The site on this target, a response regulator receiver domain-containing protein from Cryptosporangium, posed a problem of mixed chemistry. Leucines, a phenylalanine and a proline offered nonpolar surface, but an aspartate, an arginine, glutamines and histidines lay among them. A binder had to cover the first group without stranding the second away from water or a partner.

Target sequence: MTDGGGATGRSRRVLIVEDQPDLAALFTLQLQALGWRVDQVGTEAEAIQIAATEPPDAIIIDTLIPAADGQPLIDRLRAELAGRPCRLIISTIYEPSDFAGVDVDAVLTLPHHRAALEYALLAS

Starting nanobody: DVQLQASGGGSVQAGGSLRLSCVASQNLEGFFLVGWYRQVPGSQRERVALIFDDETLGAGSVEGRFTISRDNAKNSIYLQMNNLKPEDSAVYYCRAELPHEYWGQGTQVTVSS

A model of the two together, with the target as the first chain:
């Protein structure tokens, strides 16, 4: 979405990767209140597919745990995005330091305050 | 461990009201998700109302007739149910999560036509 305007000239899209329907609904409520168009998928594989076929402006990932190496997912998502601007954000019940080795734009601890969520989505 | 005690259920005629209470064994202020679900036999638990930070999320199936609230000083959450219908008959469970999921034992609501 580059012709006729940058990200500011159209509705921004965010993809939520969240397998719990109630959390997905709560995230959607918060993001829609911030003016975002929201899509959701329940799995990392679905997220990779969407990144490849209909890249969003941001992806919020709530499926990672510290015991698993999350960097391969991040690498795969960036590859599918093919250099398109997209903020990658981890949403987690764990400490942000537990993800220090994972190359994302922000780590947010649940529950997100709307202001923290907005900052993570828009900071450069 | 956190223990949740649900109460306030009962029998009521259609159009009536009930208020459910859930008392926790500890302060709920640190929990990122608290709320109410309901279940009829043979079905999955259905979200009724949740509190997440400062947001509340109701279910479309209750059409704004139910209001969730929280009193952190009393370690309690409440569900005010108005204009009850027979299809609201269910066992109502309170839930709290941080990060472990805790459920109350349930309280039966029966709405007669």
């Amino acid at each position: 979405m580059t012709d006729g305007g940058g990200a500011t000239g159209r509705s921004r899209r965010v993809l939520i990767v969240e397998d719990q329907p109630d959390l997905a609904a709560l995230f959607t409520l918060q993001l829609q209140a911030l003016g975002w168009r929201v899509d959701q998928v329940g799995t990392e594989a679905e997220a990779i597919q969407i990144a490849a076929t209909e890249p969003p402006d941001a992806i919020i990932i709530d499926t990672l745990i510290p015991a698993a190496d999350g960097q391969p997912l991040i690498d795969r998502l960036r590859a599918e995005l093919a250099g398109r601007p997209c903020r990658l954000i981890i949403s987690t019940i764990y400490e942000p330091s537990d993800f220090a080795g994972v190359d994302v734009d922000a780590v947010l601890t649940l529950p997100h305050h709307r202001a923290a969520l907005e900052y993570a989505l828009l900071a450069s | 461990d956190v223990q949740l005690q649900a109460s306030g259920g009962g029998s009521v005629q259609a159009g009536g009201s009930l208020r459910l209470s859930c008392v926790a064994s500890q302060n709920l202020e640190g929990f990122f998700l608290v709320g109410w679900y309901r279940q009829v036999p043979g079905s999955q638990r259905e979200r009724v109302a949740l509190i997440f930070d400062d947001e509340t999320l109701g279910a479309g199936s209750v059409e704004g007739r139910f209001t969730i609230s929280r009193d952190n000083a009393k370690n309690s959450i409440y569900l005010q149910m108005n204009n009850l219908k027979p299809e609201d008959s269910a066992v109502y469970y309170c839930r709290a999560e941080l990060p472990h999921e805790y459920w109350g034992q349930g309280t039966q609501v029966t709405v007669s036509s």

Nothing was measured: every structure and outcome here came from computational prediction. Residues are numbered sequentially along each chain, not by an antibody scheme. Each trial changed the template, the best binder up to that point, and was compared with it.

## Trial 1: L50P+E55P+R95L

The binder's Leu50 (CDR2) lay against the target's Asp22, and Arg95 (CDR3) formed a salt bridge with it. Glu55 (CDR2) touched the target's Gln30 and paired with Arg114. The variant was a poorer predicted binder, with no reliable placement on the target. Losing two salt bridges or constraining the backbone with prolines could each have been responsible.

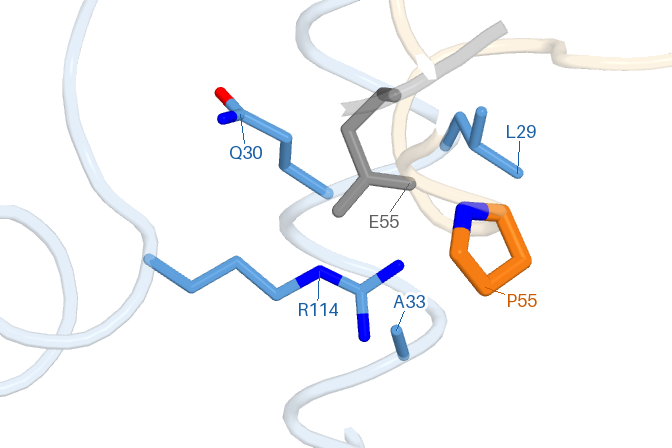
E55P overlaid on the template's pose near the target's Gln30 and Arg114, with the old side chain gray, the new one orange and target residues blue. In every panel, a dashed line is a polar contact in that particular model; the discussion ignores those that don't recur across predictions.

## Trial 2: F32S+E97V

Phe32 in CDR1 covered the target's Ile93, Leu110 and Pro111, while Glu97 in CDR3 grazed Gln20. The pair was computed to be unfavorable and left the binding mode uncertain. Serine probably left a nonpolar patch uncovered, though valine may also have contributed.

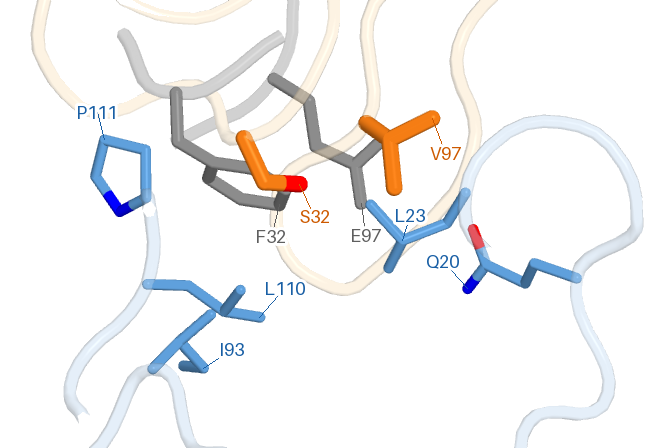
F32S+E97V with the target's Gln20, Ile93, Leu110 and Pro111.

## Trial 3: D53A

Asp53 in CDR2 rested against the target's Pro111. Alanine was predicted to improve binding and entered the template. It touched both Pro111 and His113, while the binder's Phe52, Asp54 and Glu55 gained contact with His112, His113 and Arg114, respectively. Removing a charge from beside the proline ring plausibly let the loop settle closer.

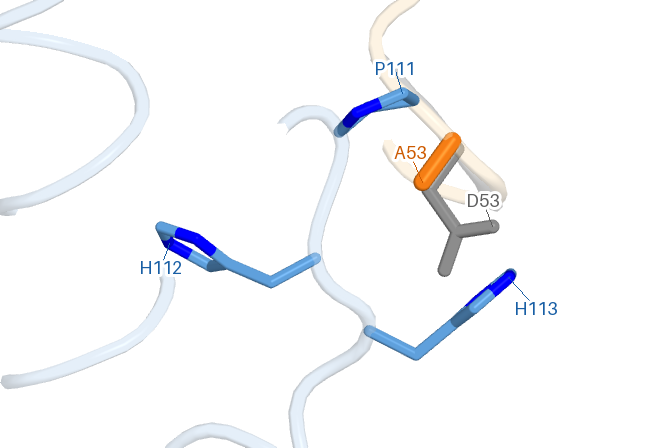
D53A beside the target's Pro111, His112 and His113.

## Trial 4: P99R

Pro99 in CDR3 touched the target's Ile93. The arginine variant was a better predicted binder and was carried forward. Arg99 reached Tyr94 as well as Ile93, probably because its long side chain could lie along both.

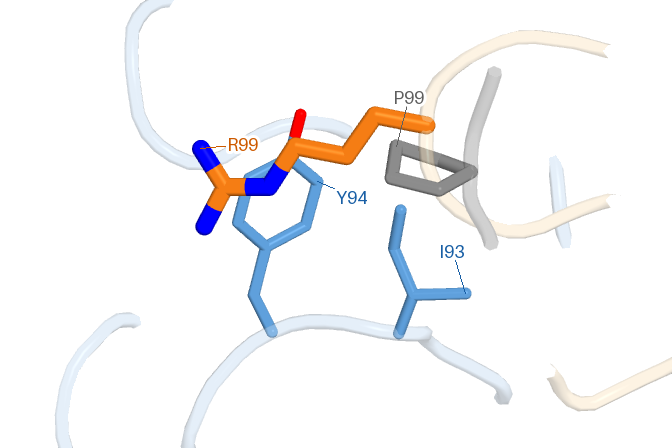
P99R with the target's Ile93 and Tyr94.

## Trial 5: E97G

In the template, Glu97 now made a hydrogen bond to the target's Gln20. Glycine was computed to be strongly unfavorable, and no dependable complex emerged. It removed a polar partner and may also have loosened CDR3.

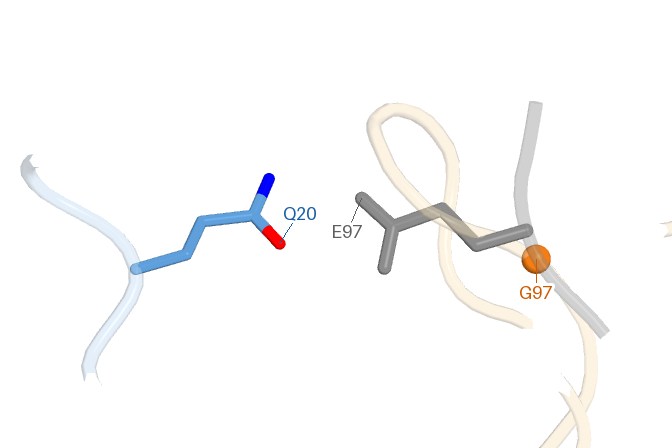
E97G near the target's Gln20.

## Trial 6: L50M+A53S+R99Y

The binder's Leu50 touched the target's Asp22, Ala53 touched Pro111 and His113, and Arg99 touched Ile93 and Tyr94. Together the changes were predicted to impair binding greatly. Yet Met50 added contact with Leu26, Ser53 hydrogen-bonded to His113, and Tyr99 kept both neighbors. The contacts did not explain the loss.

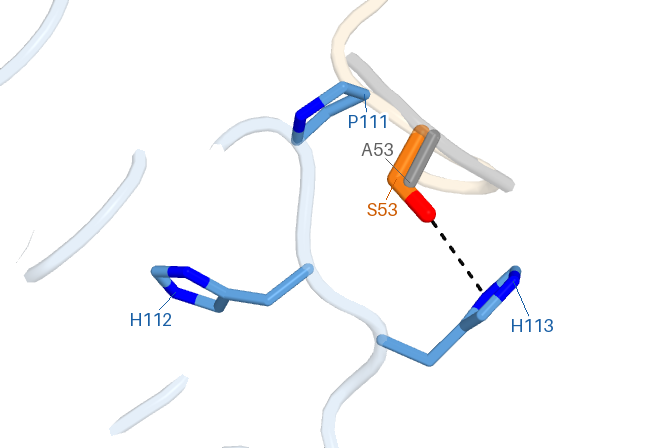
A53S beside the target's Pro111, His112 and His113.

## Trial 7: F32Q+E55Y+R99K

Phe32 sat among the target's Leu23, Ile93, Leu110 and Pro111. The binder's Glu55 paired with Arg114, and Arg99 lay along Ile93 and Tyr94. This was a much poorer predicted binder, lacking a credible pose. A polar amide in the nonpolar patch and the lost salt bridge were both plausible causes.

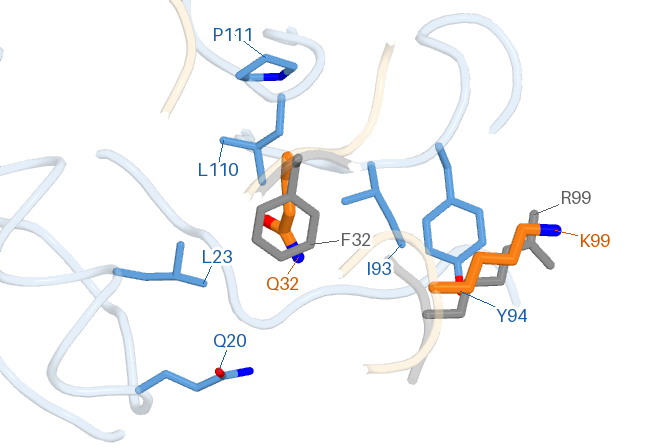
F32Q and R99K with the target's Leu23, Ile93, Tyr94, Leu110 and Pro111.

## Trial 8: D54E+R95N

Asp54 in CDR2 hydrogen-bonded to the target's His113, while Arg95 bonded to Gln20 and formed its salt bridge with Asp22. Predicted binding was about unchanged, and the template stayed. Glu54 kept the His113 bond and reached the backbone of Arg114. Asn95 made no lasting contact, and the hydrogen bonds from the binder's Tyr37 to Asp22 and Glu97 to Gln20 disappeared. Gains at one edge may have offset losses at the other.

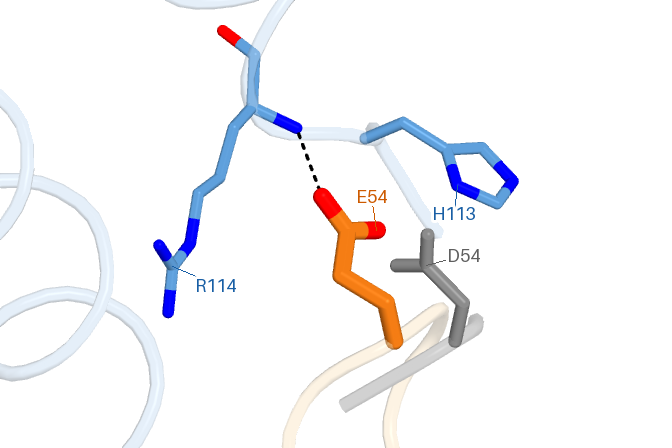
D54E with the target's His113 and Arg114.

## Trial 9: L57Q

Leu57 in CDR2 lay against Ala25 and Leu26 on a target helix. Glutamine was predicted to impair binding severely, and the nanobody could not be placed with confidence. Its amide was probably a poor match for two hydrocarbon side chains that offered no hydrogen bonds.

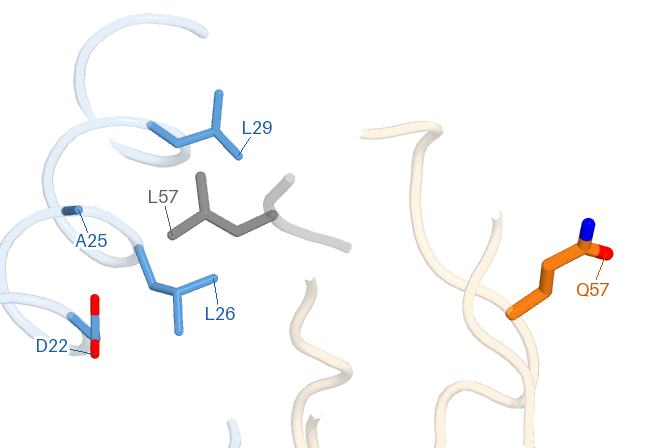
L57Q overlaid on the template's pose near the target's Ala25 and Leu26.

## Trial 10: E97Q+L98T

In CDR3, Glu97 hydrogen-bonded to the target's Gln20 and Leu98 touched Ile93. The double change was computed to be favorable and was kept. Both new residues only brushed those partners, so contacts did not account for the gain. Shedding a negative charge near the target's Asp22 may have helped, but neither change was tested alone.

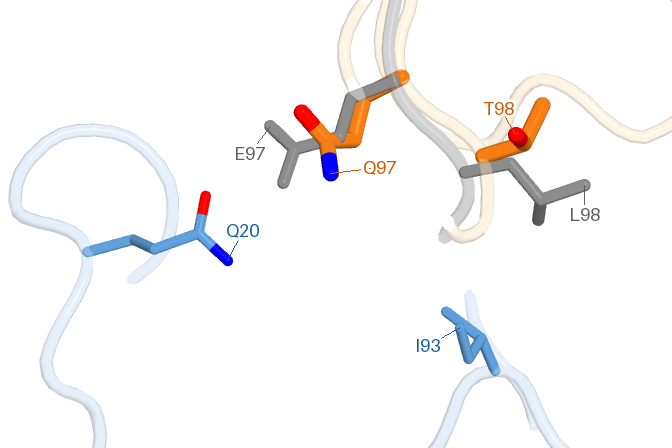
E97Q+L98T with the target's Gln20 and Ile93.

## Trial 11: E55R

The binder's Glu55 touched the target's Gln30 and formed a salt bridge with Arg114. Reversing its charge gave a far poorer predicted binder with no settled pose. Repulsion between the two arginines was the likely reason.

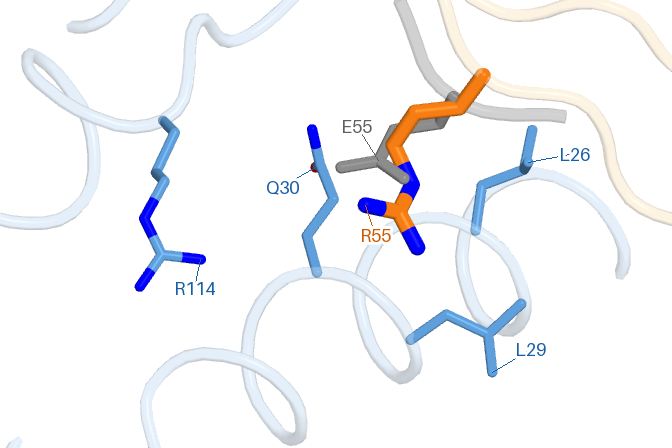
E55R near the target's Gln30 and Arg114.

## Trial 12: F32V

Phe32 contacted the target's Leu23, Ile93, Leu110 and Pro111. Valine was computed to be roughly neutral and was not adopted. It lost Pro111 but kept the other three, while the binder's Leu33 reached Leu23 and Gln97 bonded to Gln20. Nonpolar character seemed to matter more here than an aromatic ring.

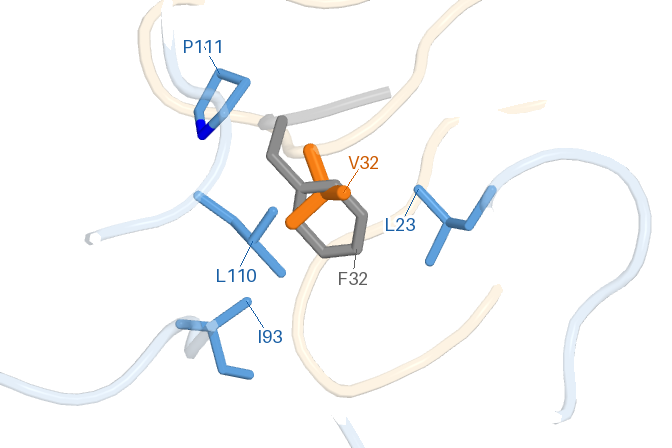
F32V among the target's Leu23, Ile93, Leu110 and Pro111.

## Trial 13: L50R

The binder's Leu50 lay against the target's Asp22. Arginine was computed to be highly unfavorable, yielding no trustworthy complex despite the nearby opposite charge. The binder's Arg47 and Arg95 already paired with Asp22, so a third arginine may have crowded them and concentrated too much positive charge.

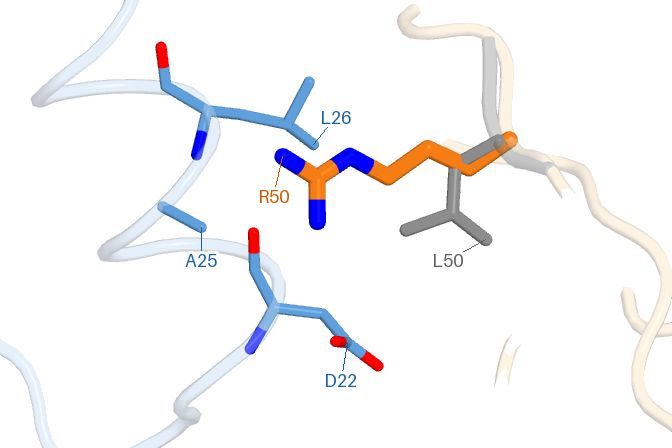
L50R overlaid on the template's pose near the target's Asp22, Ala25 and Leu26.

## Trial 14: E55D

Glu55 touched the target's Gln30 and paired with Arg114. Shortening it by one carbon was predicted to improve binding, and Asp55 joined the template. It kept the salt bridge and added a hydrogen bond to Gln30. The binder's Leu50 gained contact with Leu26, while Asp54 lost some with His113. The shorter acid apparently sat better between its two partners.

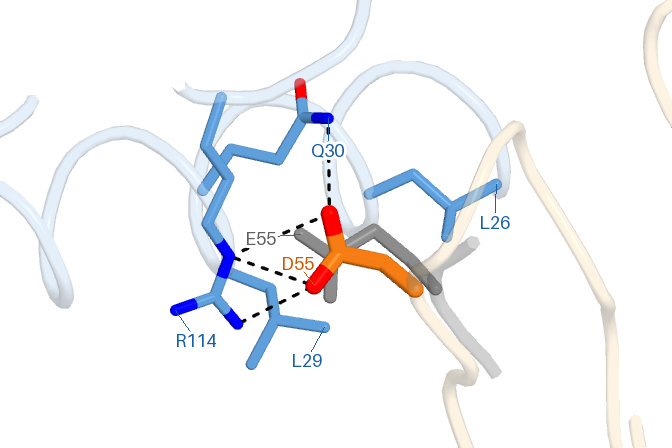
E55D with the target's Gln30 and Arg114.

## Trial 15: G30R

The binder's Gly30, in CDR1, had no consistent contact with the target. Arginine left predicted binding essentially the same and was not kept. It found no partner either, presumably remaining in solvent.

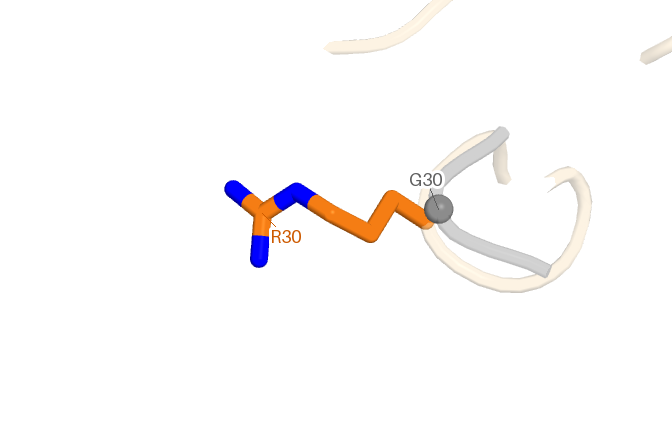
G30R, with no target residue close enough to be drawn.

## Trial 16: V34L+G58F+T98G

None of Val34 (CDR1), Gly58 (CDR2) and Thr98 (CDR3) touched the target steadily. The combination was a better predicted binder and became the template. Leu34 and Phe58 stayed out of contact, and Gly98 only skimmed the target's Ile93. The binder's Gln97 gained a hydrogen bond to Gln20, while Arg99 lost one to Tyr94. The benefit may have come through loop shape, and no single change could be credited.

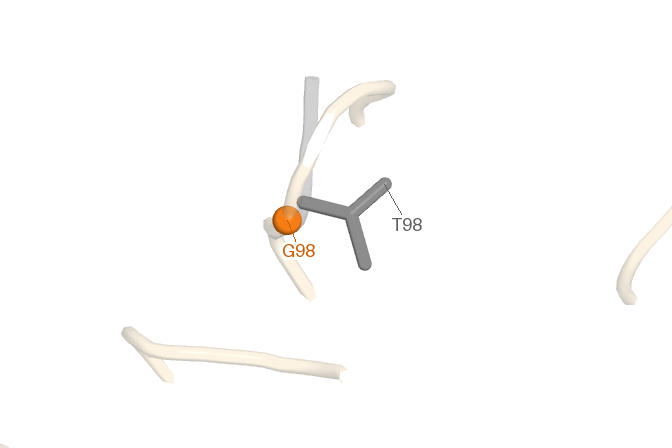
T98G, with no target residue close enough to be drawn.

## Trial 17: F52V+R99Y

Phe52 in CDR2 spanned the target's Leu23, Leu26, Phe27, Gln30, Leu110, Pro111 and His112, and Arg99 lay along Ile93 and Tyr94. The pair was predicted to impair binding sharply. Val52 retained only Leu26 and Pro111, whereas Tyr99 kept both neighbors and bonded to the Ile93 backbone. An underfilled pocket was the likely cause, although R99Y also appeared in the much poorer variant of trial 6.

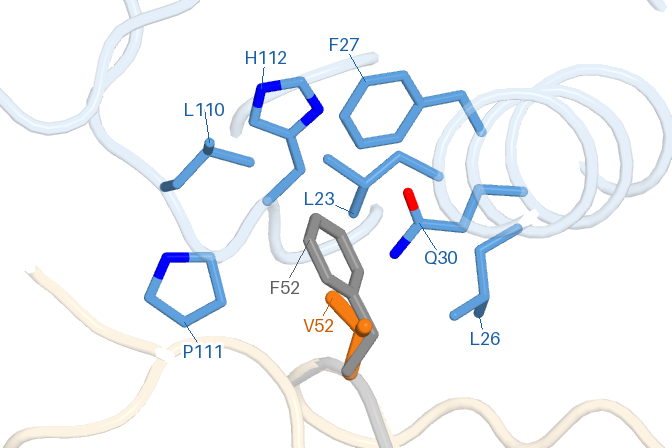
F52V among the target's Leu23, Leu26, Phe27, Leu110, Pro111 and His112.

## The resulting design

The best design came from trial 16 and carried V34L+D53A+E55D+G58F+E97Q+L98G+P99R relative to the start. It was a far better predicted binder than the starting nanobody, with a confidently modelled interface.

Final nanobody: DVQLQASGGGSVQAGGSLRLSCVASQNLEGFFLLGWYRQVPGSQRERVALIFADDTLFAGSVEGRFTISRDNAKNSIYLQMNNLKPEDSAVYYCRAQGRHEYWGQGTQVTVSS

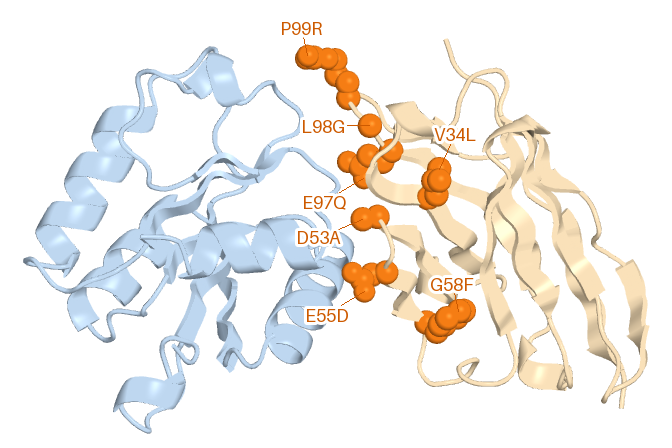
The final complex, with the target pale blue, the binder pale orange and side chains that differ from the start as orange spheres.

## What this target wanted

The predictions favored a nonpolar center. The binder's Phe52 filled the space between the target's Leu23–Gln30 helix and Leu110–His112 loop, and Leu57 covered Ala25 and Leu26. Phenylalanine or valine served at binder position 32, facing Leu23, Ile93 and Leu110. Small, uncharged Ala53 suited the target's Pro111.

Around that center, they favored matched polar partners: an acid, preferably aspartate, at binder position 55 for the target's Arg114 and Gln30, Asp54 for His113, and Gln97 for Gln20. The binder's Arg99 extended contact to Tyr94. Its Tyr37, Arg47, Leu50 and Arg95 surrounded the target's Asp22, although Arg95 could be replaced alongside D54E at little predicted cost.

The clearest changes to avoid were arginine at binder position 50 or 55, glutamine at 57 and glycine at 97. Polar residues at 32, a smaller side chain at 52 and tyrosine at 99 were also suspect, but were tested only in combination with other changes.